# Design review: a minibinder against a DUF3168 domain-containing protein

The surface that this 70-residue minibinder covers on its target, a DUF3168 domain-containing protein, has two main parts. One is a hydrophobic patch of strand built around a tryptophan, with acidic residues nearby. The other is an extended stretch near the C-terminus, where glutamates are interspersed with hydrophobic side chains. All structures and binding effects described here are predicted by computation, not measured at the bench.

Target sequence: MKIKDIRAALTALVREIAPRAPVVKTDARKPVPRPSFRIDVLPVGGGAACGGAREREVDVDIWYYPKDTDHPRDECDAVADKLLAALDGGFEAGGIWLPLDEDASCDTSQDVLACQFSVSWVETAAEEGEPMEELIYNGEELTT

Starting binder sequence: QEYRALAYALRDRRGNLVVVEVRVFSRDRASTREEKREIYRRLEAWFQQRYPGAPASALRVYFQYEEEHQ

Folding the sequences together gives this model.
């Protein structure tokens, strides 16, 4: 799992909810096009778990800059609703499912959308896996 | 659509649980995002019962369509 995998997954996610808004580079200090998204993925210091494994965490900020300059908050609220629904329960990145550490929070009070959340995963150099355990899922519960 | 899931517990040299990897195989087609979300929710409930006290970050779930996992 790399930072680029998370950014790519989130880029695809926001393109699905607002396809007319391009995703712009995170380090731009120029005026942003409207509408547009910005996706900031910040690694938060990795902690050693056990056995050479590392718990990794990233903080995510998703910004949306609305097209409507007369009523920007209404547009941002609509995008926030779609974004929160799309993030509900997590998202797939780098081949694995990433749940959010906590519910995402959105703030539209500054006439832009600012959505924040974190995700965590374990990176491992584990020595050996246990024997395979088969689970059968039929739409109700997993059984062995 | 039916699913089959295979779970592996990965441990360190002292036997401490590091990660549980679950590979979920769909039979008929690739899973939709909504299907993956629901399956993950049920796997997380199973994980919490099976490995009490382990953080959610230790559960690692892969989704595969059977034709792609060979």
């Amino acid at each position: 799992m790399k930072i680029k995998d998370i950014r790519a997954a989130l880029t695809a996610l926001v393109r699905e909810i607002a396809p007319r808004a391009p995703v712009v580079k995170t380090d731009a200090r120029k005026p942003v096009p409207r509408p547009s998204f910005r996706i900031d993925v910040l690694p938060v210091g990795g902690g050693a778990a056990c056995g050479g494994a590392r718990e990794r965490e990233v903080d995510v900020d998703i910004w949306y800059y609305p097209k409507d300059t007369d009523h920007p908050r209404d547009e941002c609220d609509a995008v926030a609703d779609k974004l929160l629904a799309a993030l509900d329960g997590g998202f797939e990145a780098g081949g694995i499912w990433l749940p959010l550490d906590e519910d995402a929070s959105c703030d539209t009070s500054q006439d832009v959308l600012a959505c924040q959340f974190s995700v965590s995963w374990v990176e491992t150099a584990a020595e050996e896996g246990e024997p395979m355990e088969e689970l059968i899922y039929n739409g109700e519960e997993l059984t062995t | 659509q039916e699913y089959r899931a295979l779970a592996y517990a990965l441990r360190d040299r002292r036997g401490n649980l590091v990660v549980v990897e679950v590979r979920v195989f769909s039979r008929d087609r690739a899973s939709t995002r909504e299907e993956k979300r629901e399956i993950y929710r049920r796997l997380e409930a199973w994980f919490q019962q099976r490995y009490p006290g382990a953080p959610a970050s230790a559960l690692r779930v892969y989704f595969q369509y059977e034709e792609e996992h060979q």

In the starting model, the binder's first strand makes backbone hydrogen bonds along the target's C-terminal stretch, from Glu130 to Tyr137. Its third strand lies against target Gly95, Ile96 and Trp97, and its helix reaches both regions. Each mutant is compared with the parent, meaning the best design up to that point.

## K36M

Binder Lys36, on the helix, rests against target Glu92 and Trp97 and forms a salt bridge with the glutamate. With K36M installed, the design is predicted to be an inferior binder, and the change is dropped.

Methionine touches the same residues, and binder Phe63 gains a backbone hydrogen bond to target Gly95. A neutral side chain cannot keep the salt bridge, however, which probably accounts for the loss.

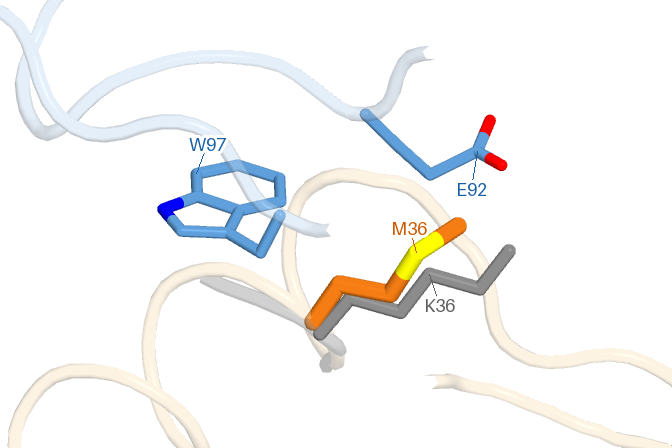
K36M beside target Glu92 and Trp97, with the old side chain in gray, the new one in orange and target residues in blue. Here and below, any dashes link polar atoms that lie close in one sampled model; the text follows the consensus of the predictions, so the two can differ.

## S57R

Ser57, in a binder loop, hydrogen-bonds to target Glu55, touches Ser120 and Trp121, and pairs its backbone with that of Val122. The verdict on S57R is that it is expected to bind about as well as the parent, so serine stays.

Arginine forms a salt bridge with target Glu55 and still touches Ser120, but gives up Trp121 and Val122. The new charge pair may simply offset the loss of serine's close fit.

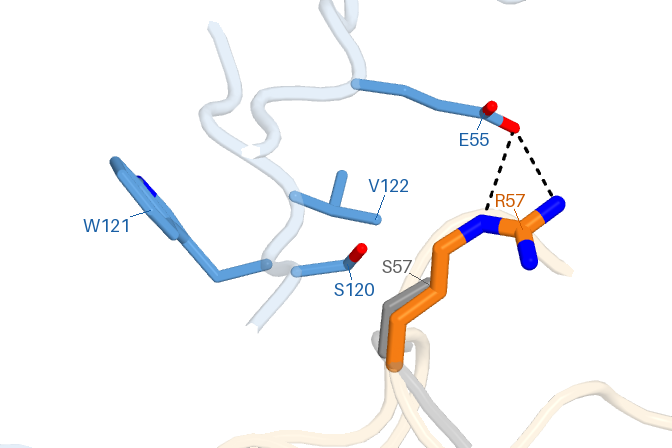
S57R with target Glu55, Ser120, Trp121 and Val122.

## R13L

Binder Arg13 sits in a loop and has no lasting contact with the target. R13L appears to have no effect on predicted binding and is not kept.

Leucine finds no partner either, although binder Val18 picks up a contact with target Cys50. A position that does not engage the target plausibly has little preference between a charge and a hydrocarbon.

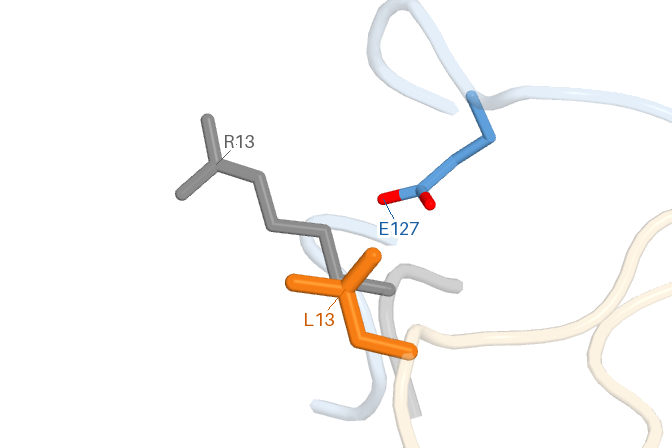
R13L with target Glu127.

## Y62I

Tyr62, on the binder's third strand, lies against target Gly95 and Ile96. Y62I renders the binder more potent in the predictions, and this mutant becomes the parent.

Isoleucine keeps only the contact with target Ile96. Elsewhere, binder Arg37 settles against target Asp88 and loses its hydrogen bond to the Ala86 backbone, while binder Leu6 leaves target Met132. The contacts alone do not explain the gain. A β-branched side chain may steady the strand and fit neatly against the target's isoleucine.

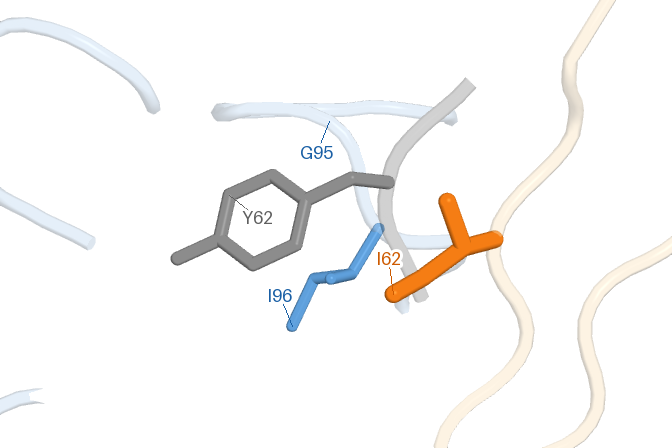
Y62I with target Gly95 and Ile96.

## Y3D

Tyr3, on the binder's first strand, pairs with target Tyr137 in the starting model but holds no consistent contact in this parent. Once Y3D is made, the binder is predicted to hold the target more loosely, so tyrosine remains.

Aspartate only grazes target Ile136, Tyr137 and Asn138, while binder Ile39 gains a contact with Tyr137. Aspartate is a poor strand former and brings negative charge toward an acidic stretch, and either property could be responsible.

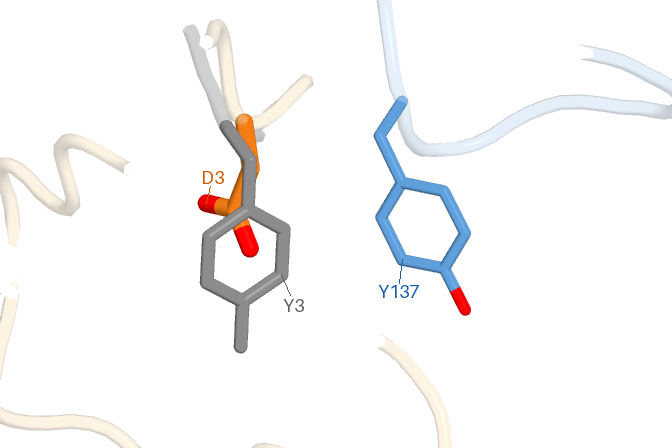
Y3D near target Tyr137, with the old binder laid onto the new pose.

## Y40F

Binder Tyr40, on the helix, leans on target Trp97 and Pro99. In terms of predicted binding, Y40F is neither a gain nor a loss, and the parent stands.

Phenylalanine meets the same residues. This suggests that the aromatic ring does the work and the hydroxyl is dispensable.

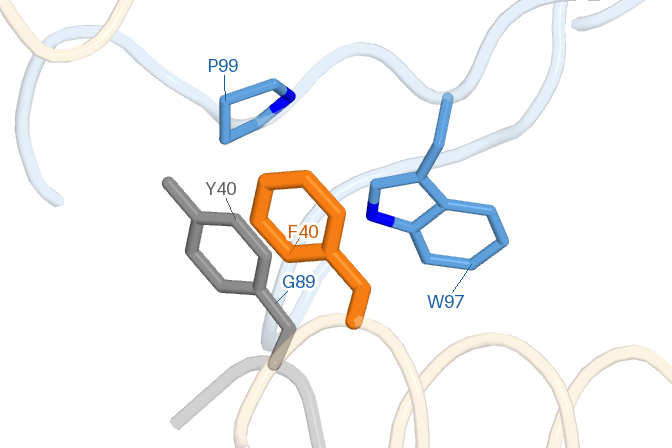
Y40F with target Gly89, Trp97 and Pro99.

## L43R

Leu43, a turn further along the binder's helix, makes a hydrophobic contact with target Leu142. With L43R in place, the design is computed to be a far inferior binder and is set aside.

The mutant cannot be placed reliably on the target, so there are no new contacts to interpret. A likely explanation is that a long, charged side chain disrupts a spot suited to nonpolar packing.

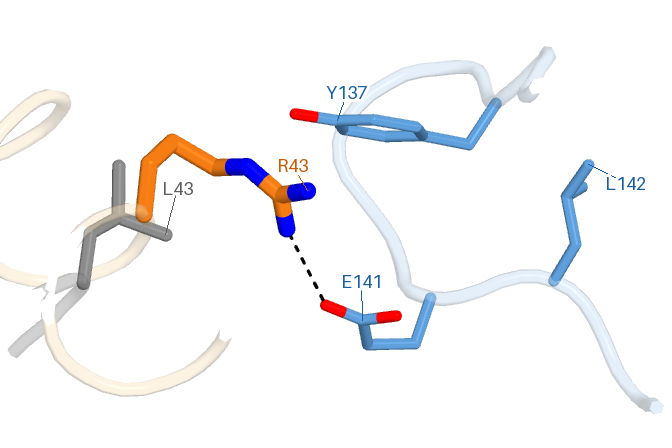
L43R with target Tyr137, Glu141 and Leu142.

## V19H

Val19, on the binder's second strand, only brushes target Thr124. The prediction for V19H is that it binds much worse than the parent, and valine is retained.

Histidine presses against target Val122 and Thr124, so the added contact brings no benefit. The larger, more polar ring may crowd the interface or disturb the binder's own packing, though the contacts do not establish a cause.

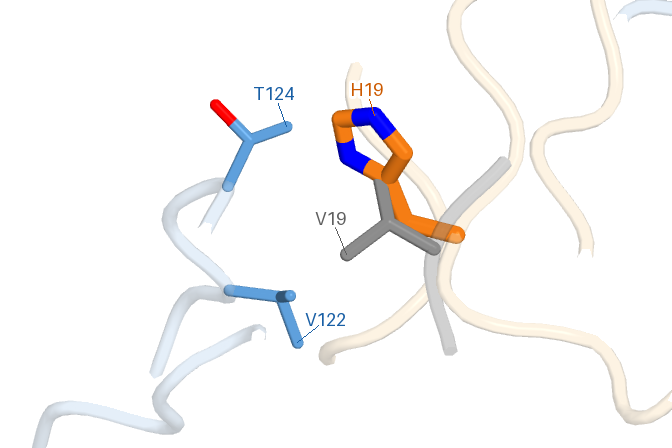
V19H with target Val122 and Thr124.

## R60A

Arg60, on the binder's third strand, lies against target Ile96 and hydrogen-bonds to the backbone of target Val122. R60A appears to impair modelled binding and is discarded.

Alanine scarcely reaches Ile96, and the hydrogen bond is gone. The position probably needs a side chain with some reach and a polar group.

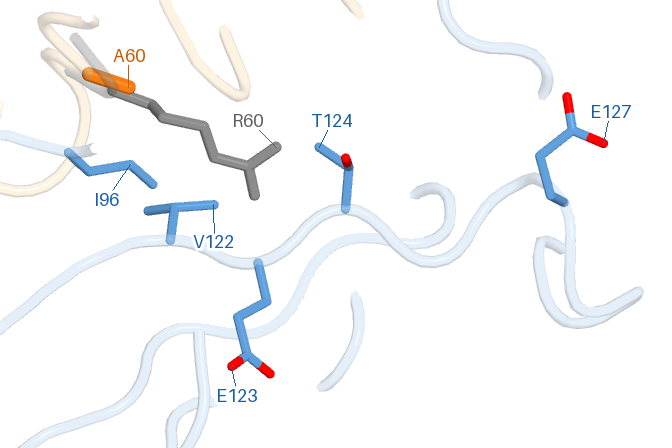
R60A with target Ile96, Val122, Glu123, Thr124 and Glu127.

## R60H

The same binder arginine, spanning target Ile96 and the Val122 backbone, now becomes histidine. R60H makes the binder more potent in the calculations, and the new parent carries both Y62I and R60H.

Histidine preserves the packing and the hydrogen bond, and binder Ser57 now also nestles against target Glu55. The compact ring may do arginine's job with less flexibility to lose on binding.

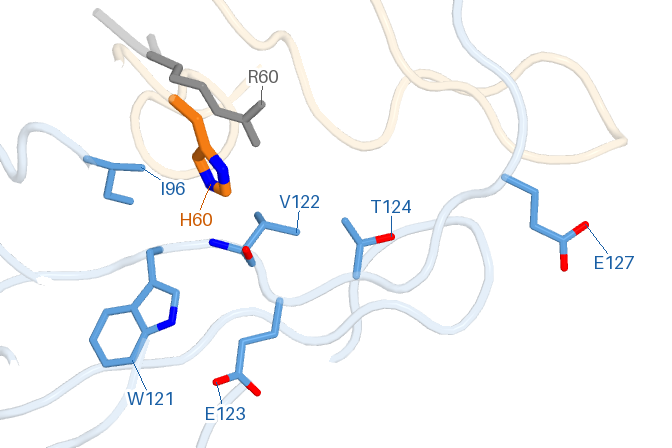
R60H with target Ile96, Trp121, Val122 and nearby residues.

## R4G

Arg4, on the binder's first strand, forms a salt bridge with target Glu134. Once R4G is introduced, the binder is expected to bind much as before, and the change is not carried forward.

Glycine makes no lasting contact. Binder Ala5 also loses its packing and backbone hydrogen bond with target Leu135, while binder Tyr3 gains a contact with target Leu142. The contacts do not show why these losses cost so little.

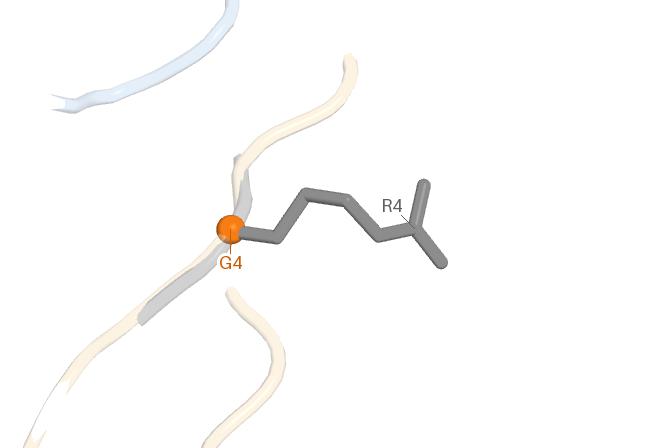
R4G, with the old binder laid onto the new pose and no target residue close enough to draw.

## W46K

Binder Trp46, on the helix, covers target Leu135 and Leu142. For predicted binding, W46K is neither an advance nor a setback, so the parent is unchanged.

Lysine does not hold on to the target, and the binder shifts position. Binder Ala5 and Leu6 lose their contacts with target Leu135 and Glu134, respectively, while binder Arg33 gains hydrogen bonds to the target backbone at Ala86 and Gly90. Gains in one region may balance losses in the other.

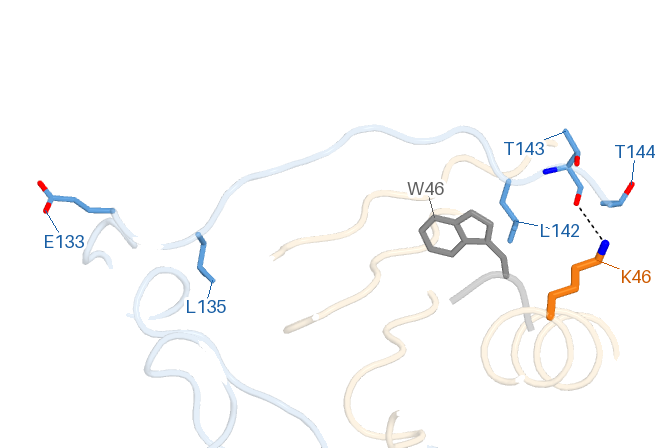
W46K with target Glu133, Leu135, Leu142, Thr143 and Thr144.

## H60F

Binder His60 touches target Ile96 and hydrogen-bonds to the Val122 backbone. With H60F installed, the mutant is predicted to be a weaker binder, and histidine stays.

Phenylalanine still meets Ile96, and binder Val19 gains a contact with target Thr124, but the hydrogen bond disappears. Arginine and histidine both make this bond, whereas alanine and phenylalanine lack it and each fall behind their parent. The bond therefore seems to matter more than having a ring.

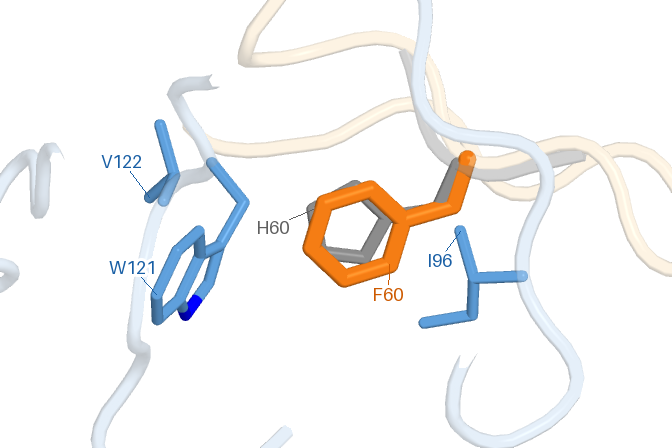
H60F with target Ile96, Trp121 and Val122.

## W46I

This change replaces binder Trp46, which lies over target Leu135 and Leu142, with a smaller hydrophobic residue. W46I appears to leave computed binding about where it was and is not adopted.

Isoleucine makes only glancing contact with Leu142. Since lysine is tolerated too, the tryptophan's packing probably adds little overall, despite its size.

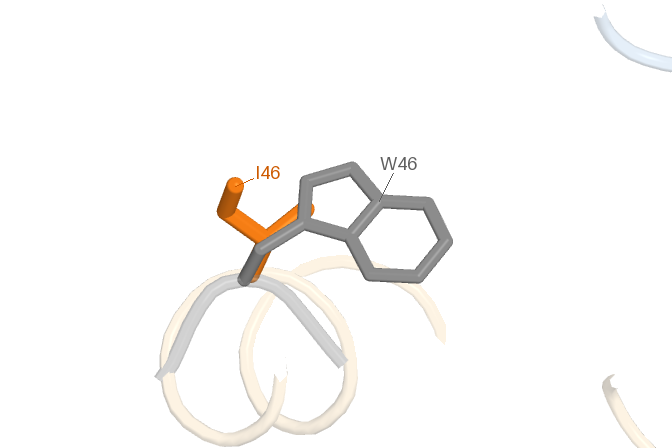
W46I, with the old binder laid onto the new pose and no target residue near enough to show.

## L17I

Leu17, in a binder loop, just reaches target Cys50. L17I renders the binder neither more nor less potent in the model, and leucine is kept.

Isoleucine touches Cys50 just as lightly. Exchanging similar side chains at so marginal a contact presumably alters little.

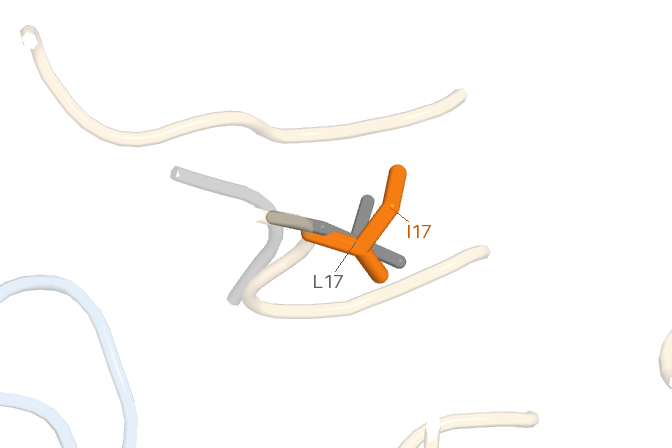
L17I, with no target residue close enough to draw.

## K36F

Binder Lys36, which lies along target Glu92 and Trp97 and pairs its charge with the glutamate, here becomes aromatic. Once K36F is made, the binder is predicted to bind far more loosely, and the change is rejected.

Phenylalanine keeps Trp97 but loses Glu92 altogether, while binder Arg37 gains a hydrogen bond to the backbone of target Ala85. As with methionine, the missing salt bridge is a likely cause. The larger penalty may arise because the rigid ring also loses the packing against Glu92 that methionine retains.

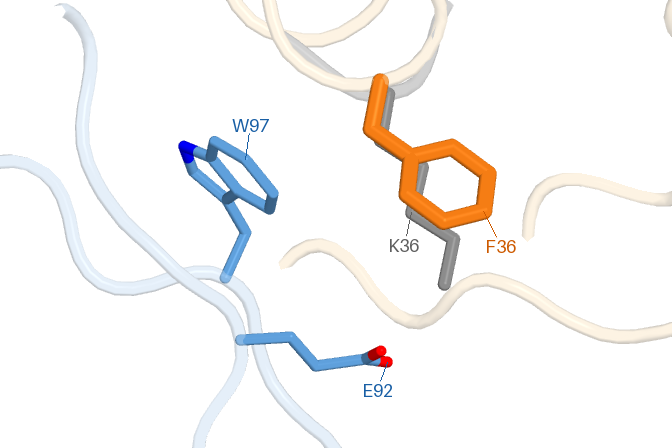
K36F with target Glu92 and Trp97.

## R42Y

Arg42, on the binder's helix, rests on target Tyr137 and hydrogen-bonds to the backbone of target Glu140. In terms of expected binding, R42Y is level with the parent and is not kept.

Tyrosine has no stable contact with the target, but binder Arg41 forms a new salt bridge with target Asp88. That may compensate, or the original contacts may contribute little.

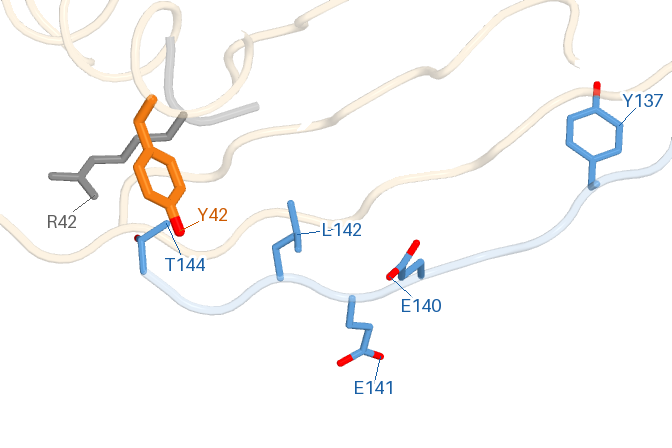
R42Y with target Tyr137, Glu140, Glu141, Leu142 and Thr144.

## Y62I with R60H

The best design overall carries Y62I and R60H, both on the third strand. It is predicted to bind far better than the starting design, and its interface is modelled with confidence.

Final binder sequence: QEYRALAYALRDRRGNLVVVEVRVFSRDRASTREEKREIYRRLEAWFQQRYPGAPASALHVIFQYEEEHQ

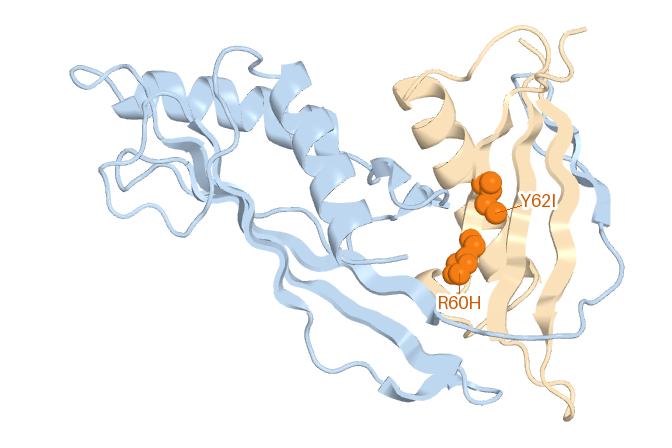
The whole final complex, with the target in pale blue, the binder in pale orange and the side chains changed by R60H and Y62I as orange spheres.

## What this target wants from a binder

The predictions favor a binder that packs around target Ile96 and Trp97 while satisfying the polar groups beside them. At binder position 62, isoleucine is preferred to tyrosine. Position 60 favors a side chain that both touches target Ile96 and hydrogen-bonds to the Val122 backbone, with histidine the best of those tried. Position 36 favors lysine, which can lie against target Trp97 and pair with Glu92. Either tyrosine or phenylalanine serves at position 40.

Along the target's C-terminal stretch, the best model pairs the binder's first strand with the target backbone and places binder Leu43 against target Leu142. The changes tried at binder positions 4, 13, 17, 42, 46 and 57 make little predicted difference individually, so these look like the places with room to vary.

The predictions most strongly disfavor arginine at binder position 43, histidine in place of the small, nonpolar Val19, and phenylalanine at 36. They also argue against methionine at 36, aspartate at 3, and side chains at 60 that cannot form a hydrogen bond.